Designing a nanobody against UPF0102 protein BWY60_00855

The target is UPF0102 protein BWY60_00855, from the Terrabacteria group.

Target sequence: MKTSAKLLGTIGEQKSCDYLTEDGYEILEKNYRCKFGEIDIIAKKGGLIIFIEVKTRSKNNFCEPEESVNDFKIRHIRNCANYYIQQKELGDYEFNFDVISIIVKDKTMSLKHFRNCNI

Starting nanobody, numbered sequentially: EVQLVESGGGLVEAGGSLRLSCVASGLVSSIDSMAWFRQVPGQEREFVSHIQISTGSTYYADSVKGRFTISRDNAKNAMYLQMNELKPDDTAVYYCAALIKLGATPTEWDFETFWGQGTQVTVSS

Here is the predicted structure of the unmutated complex.
Amino acid sequence: MKTSAKLLGTIGEQKSCDYLTEDGYEILEKNYRCKFGEIDIIAKKGGLIIFIEVKTRSKNNFCEPEESVNDFKIRHIRNCANYYIQQKELGDYEFNFDVISIIVKDKTMSLKHFRNCNI
Amino acid sequence: EVQLVESGGGLVEAGGSLRLSCVASGLVSSIDSMAWFRQVPGQEREFVSHIQISTGSTYYADSVKGRFTISRDNAKNAMYLQMNELKPDDTAVYYCAALIKLGATPTEWDFETFWGQGTQVTVSS
């Protein structure tokens, strides 16, 4: 039986939050939306806040140049993150943009966390 | 290896309720999370609900939010789906799924998916 990437990917965001919580992150927002766009997950660990895009794929595709081809979306994520930082007065924190890739192959699902990606 | 057996499906009038059960057996200590999916003949399976075993965190598809409740009984290795205010659009075969953790590193978690055989839910208008 073949399990589609779309089918398992629908729970990938929740699994990403569970992974982050078990790794000591506090989840601040899920599916945060503002006038500039949306961010899938915003989490905090100590003095670091991360803005996370969750991607579901059938092949291993990390923070590669081809992934940045959508400059319009990247600009919206950055603007949305800056807006969040200002609204919550978080200027004293460090910030990273991370990617969590959900890779589905046959019966398996792999969740990979790529830290400090150039988004 | 995990075996999943669904039960509790049936015929119900619109506005009614049903409670689905999914009992897991085999290597149940490795179950990381469980979920319900459903399928109408000729369509792809769609997500219904998910529960993380370690935290009890739940998630629902928008189409069922507020009407369906997922829960579990760790002692019985069972997961439940309480379905209230049923609509004809909820008619489908409901499948239980379990995700088994294969391994974990600081940057990678791997899971294997197991499925039940399904239970029919039919909502008449």

Every structure and binding effect described here is computed, not measured.

I'm tempted to drop the nanobody mutant combining Asp32Tyr, Asp110Lys, Phe111Lys and Glu112Arg. Would that mean missing a better binder?

Prediction: No, binding declines sharply. No reliable pose emerges. The mutations remove Asp32's salt bridge to target Lys15 and Phe111's packing against target Lys15 and Met109, but the blame cannot be assigned to any one change.

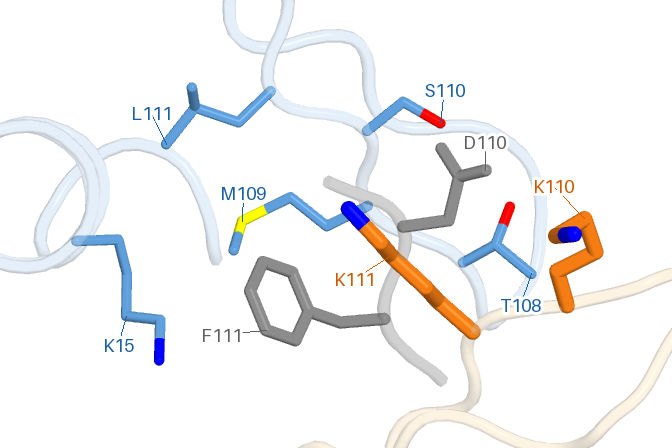
Phe111Lys and Asp110Lys overlaid on the parent's pose, with old side chains gray, new ones orange, and target residues including Lys15, Met109 and Ser110 blue. Each close-up shows one of several predicted models, with close polar atoms joined by dashes; the text follows the consensus of the predictions, so the two can differ.

Would Asp32Ile alone make a stronger or a weaker candidate?

Prediction: Much weaker, it seems. This mutant cannot be placed with confidence either. Isoleucine cannot pair with the charge of target Lys15, which suggests that this CDR1 salt bridge helps anchor the nanobody.

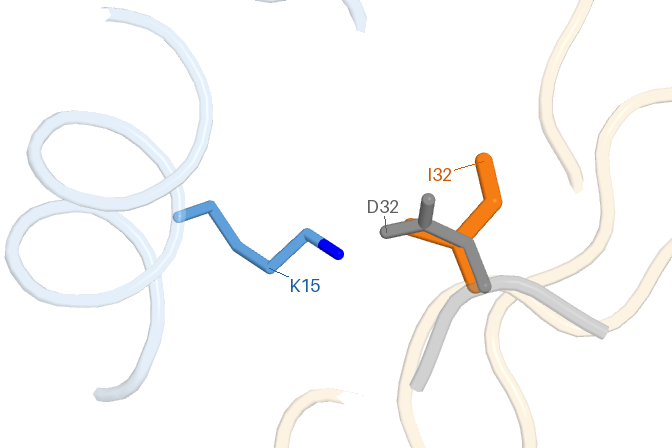
Asp32Ile overlaid on the parent's pose, beside target Lys15.

Would Thr113Ile bind any differently from the parent sequence?

Prediction: Yes, more strongly. This CDR3 residue gives up a side-chain hydrogen bond to target Lys107 but keeps their backbone pairing. It now rests against target Leu8, a hydrophobic contact that probably outweighs the loss. Ile113 joins the parent sequence.

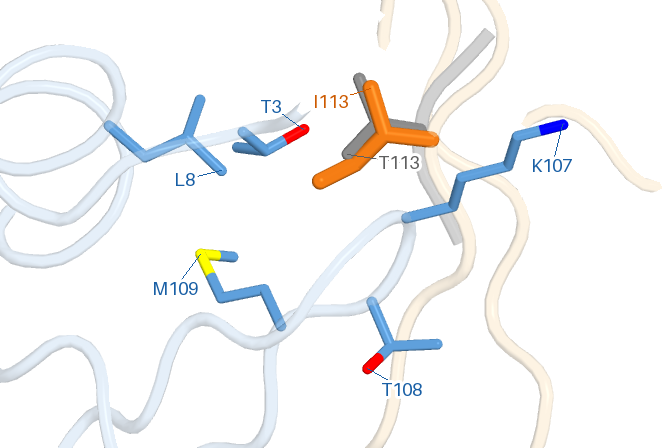
Thr113Ile near target Leu8 and Lys107.

Would dropping Ile113Asp mean missing a better binder?

Prediction: No, binding falls steeply. Aspartate gains a hydrogen bond to target Ser4 and a salt bridge to target Lys107, but the Leu8 contact and backbone pairing vanish as the pose shifts. The new polar contacts appear to be poor compensation.

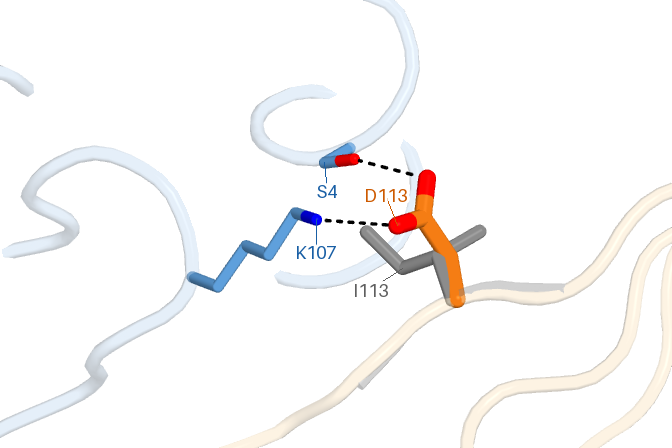
Ile113Asp with target Ser4 and Lys107, the parent overlaid on the new pose.

Would Ala35Tyr, His50Val, Pro106Ile and Thr107Phe together make a stronger or a weaker candidate?

Prediction: Weaker, it seems. Tyr35 reaches target Ile11 and Phe107 meets target Arg115. However, nanobody positions 47 and 50 both lose hold of Ile11, and Ser33 loses its hydrogen bond to target Lys15. A disturbed fit along this helix may be the cost.

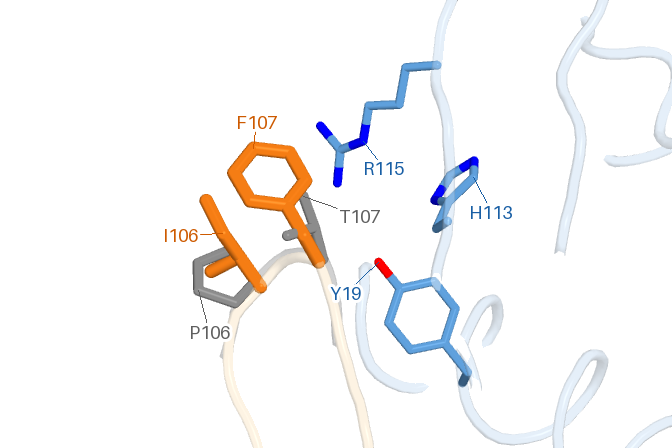
Thr107Phe and Pro106Ile near target Tyr19, His113 and Arg115.

Would combining Pro106Ala, Thr107Pro, Asp110Pro and Ile113Leu change binding?

Prediction: Yes, it becomes far weaker. The contacts explain little: Asp110's hydrogen bond to target Ser110 goes, but nanobody Glu108 supplies another, and Leu113 still meets target Leu8. The new prolines may strain CDR3 where it runs alongside a target strand.

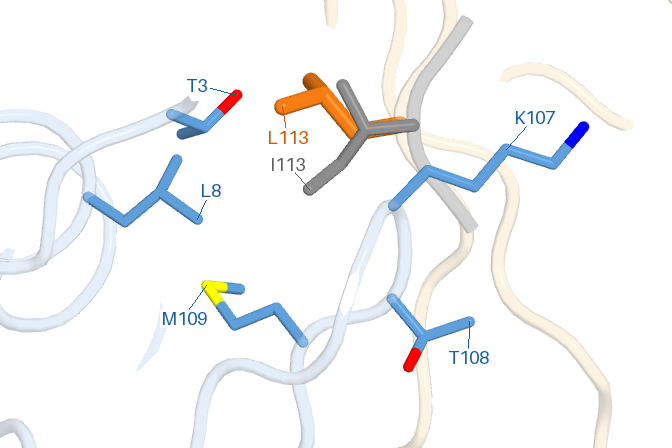
Ile113Leu near target Leu8 and Lys107.

Suppose I discard the mutant with Lys101Arg and Trp109Phe. Do I miss a better binder?

Prediction: No, binding declines. Arg101 forms a salt bridge with target Glu22, and Phe109 keeps tryptophan's partners. But nanobody Pro106 and Thr107 lose their backbone hydrogen bonds to target Tyr19 and His113, which may matter more.

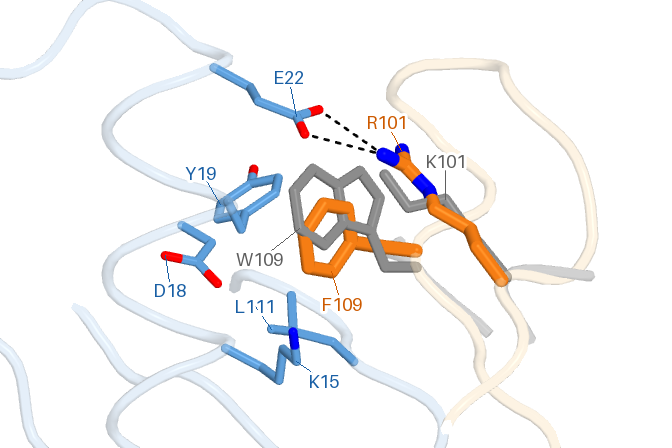
Trp109Phe and Lys101Arg near target Asp18, Tyr19, Glu22 and Leu111.

Would Phe111Tyr be a stronger or a weaker candidate?

Prediction: Weaker, it seems. The ring still lies against target Lys15 and Met109 with its backbone bond intact, so the contacts offer no explanation. Perhaps the added hydroxyl is partly buried without a partner.

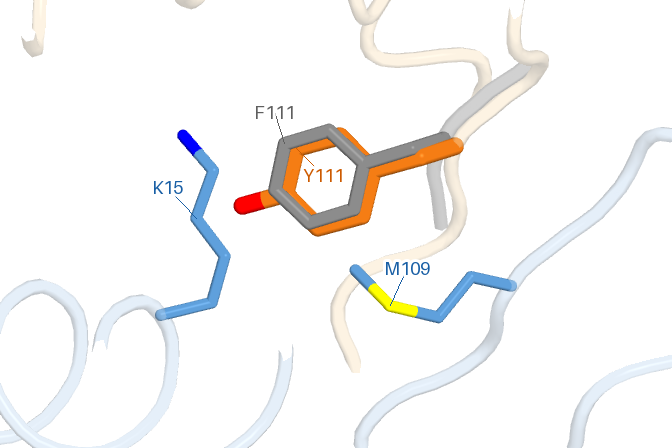
Phe111Tyr with target Lys15 and Met109.

Would Trp109Arg with Asp110Lys bind any differently from the parent sequence?

Prediction: Yes, more strongly. Arg109 retains the packing against target Tyr19 and the backbone bond to target Leu111, and adds a salt bridge to target Glu22. Lys110 only grazes the target strand, giving up the bond to Ser110 there. The new charge pair is the likelier cause, though neither mutation is tested alone. Both are carried forward.

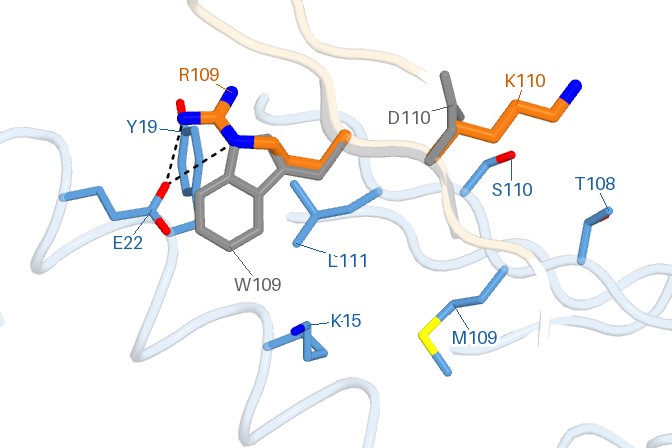
Trp109Arg and Asp110Lys near target Tyr19, Glu22, Ser110 and Leu111.

If I pass over the mutant with Gln52Asn, Ser54Gly, Ser57Thr and Lys101Leu, do I miss a better binder?

Prediction: Yes, it binds better. In CDR2, the shorter Asn52 hydrogen-bonds to target Asp18 instead of Lys15. The other three make little or no contact. Elsewhere, nanobody Tyr59 gains a bond to the backbone of target Gln14, and Phe111 recovers packing against target Met109 that lapsed in the previous mutant. The benefit may therefore be partly indirect. All four enter the parent sequence.

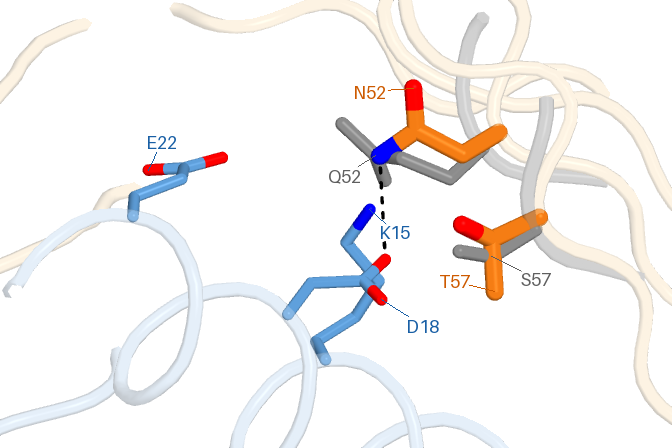
Gln52Asn and Ser57Thr near target Lys15, Asp18 and Glu22.

Would Thr107Ala, Phe111Leu, Glu112Val and Ile113Thr together make a stronger or a weaker candidate?

Prediction: Far weaker, it seems. There is no trustworthy pose to inspect. Removing the Phe111 ring while undoing Ile113 plausibly strips CDR3 of its hydrophobic hold on target Met109 and Leu8.

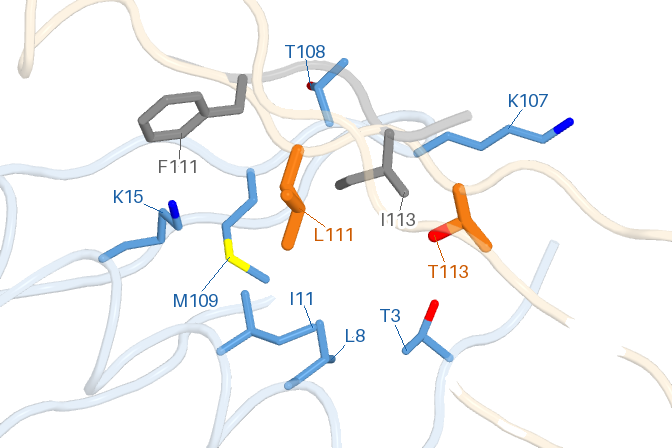
Phe111Leu and Ile113Thr with target Leu8, Lys15, Lys107 and Met109.

Would Leu102Tyr with Phe111Asp alter binding?

Prediction: Yes, it weakens greatly. Again the pose is uncertain. Leu102 hardly reaches the target in the parent sequence, so suspicion falls on Asp111, a small charged group replacing a ring that lay against target Lys15 and Met109.

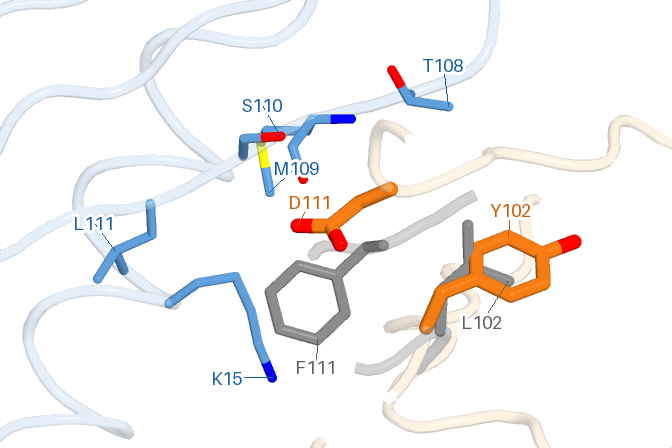
Phe111Asp and Leu102Tyr overlaid on the parent's pose, near target Lys15, Thr108 and Met109.

I'm tempted to drop the mutant with Ala35Val, Thr57Ala, Tyr59Asn and Thr107Gly. Would I miss a better binder?

Prediction: No, it binds about the same. Asn59 still engages target Gln14, though not Asp18, and Gly107 keeps the backbone bond to target His113. The framework loses packing at target Ile11 but gains some at target Met1 and Leu7, perhaps an even trade. The parent sequence stays.

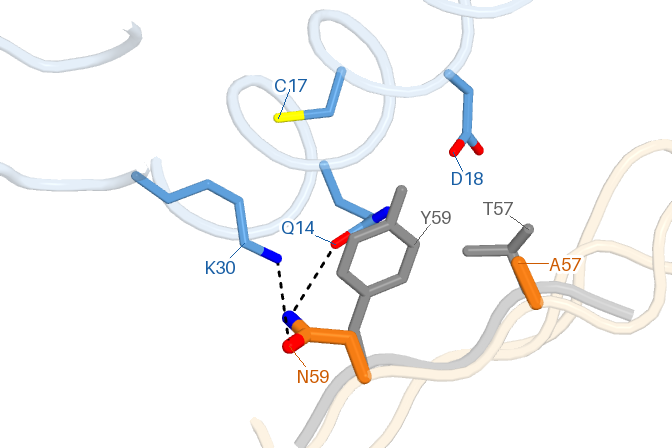
Tyr59Asn and Thr57Ala near target Gln14 and Asp18.

Would combining Asp32Glu, Leu99Phe, Leu102His and Phe111Met give a stronger or a weaker candidate?

Prediction: Much weaker, it seems. Phe99 adds packing against target Ile11 and Met109, and Met111 keeps phenylalanine's partners. Yet Glu32 loses the salt bridge to target Lys15 while staying near the like-charged target Glu22, and nanobody His50 and Tyr59 lose hydrogen bonds to target Gln14. These losses may outweigh the extra packing.

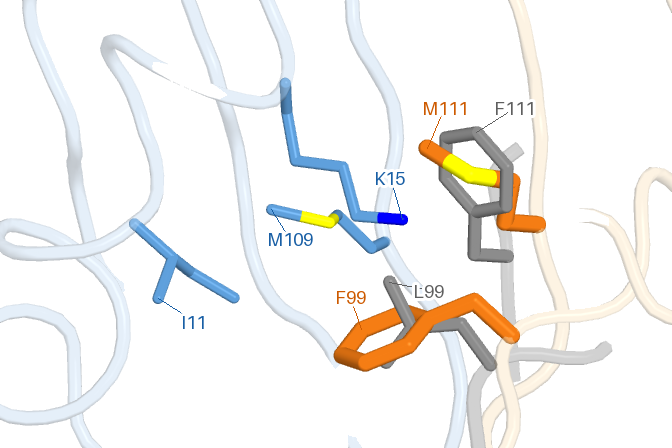
Phe111Met and Leu99Phe with target Ile11, Lys15 and Met109.

Would Leu99Val bind any differently from the parent sequence?

Prediction: No, essentially no differently. The smaller valine leaves target Lys15 and just brushes target Ile11, suggesting that leucine's contact contributes little. Leu99 is retained.

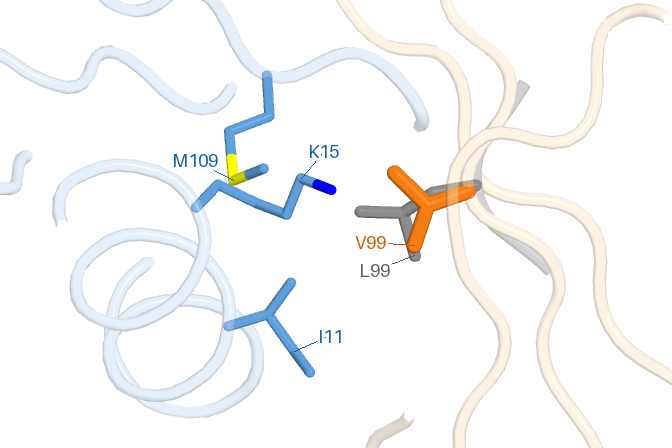
Leu99Val with target Ile11, Lys15 and Met109.

Would leaving out Glu112Thr mean missing a better binder?

Prediction: No, it binds about the same. Glutamate scarcely contacts the target, while threonine hydrogen-bonds to the backbone of target Lys107. That bond may merely replace one to water. The parent sequence is unchanged.

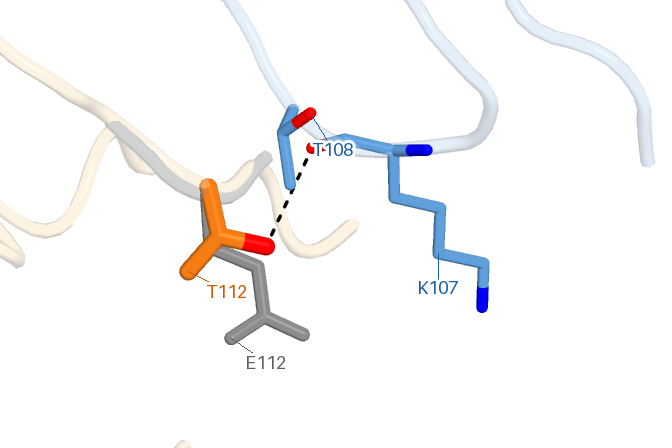
Glu112Thr beside target Lys107 and Thr108.

The best design carries Gln52Asn, Ser54Gly, Ser57Thr, Lys101Leu, Trp109Arg, Asp110Lys and Thr113Ile. Its interface is confidently modelled, and it is predicted to bind far better than the start.

Final sequence: EVQLVESGGGLVEAGGSLRLSCVASGLVSSIDSMAWFRQVPGQEREFVSHINIGTGTTYYADSVKGRFTISRDNAKNAMYLQMNELKPDDTAVYYCAALILLGATPTERKFEIFWGQGTQVTVSS

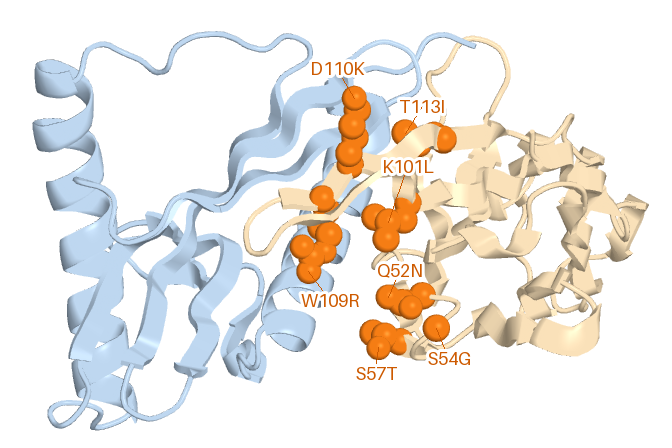
The final complex, with the target pale blue, the nanobody pale orange and side chains that differ from the start as orange spheres.

The predictions favor a CDR3 whose backbone, at positions 107, 109, 111 and 113, pairs with target His113, Leu111, Met109 and Lys107 respectively. Along it, they prefer phenylalanine at 111 against target Lys15 and Met109, hydrophobic isoleucine at 113 against target Leu8, and probably arginine at 109 to meet target Glu22.

Along the target helix, they favor nanobody Asp32 opposite Lys15, and hydrogen-bonding side chains at nanobody positions 50, 52 and 59 facing Gln14 and Asp18. The framework aromatics Phe37, Phe47 and Trp115 cover the patch around target Leu7 and Ile11. Nanobody positions 99 and 112 tolerate modest changes. The predictions argue against losing the Asp32 salt bridge, putting polar groups at 111 or aspartate at 113, and, less certainly, adding prolines to the paired stretch of CDR3.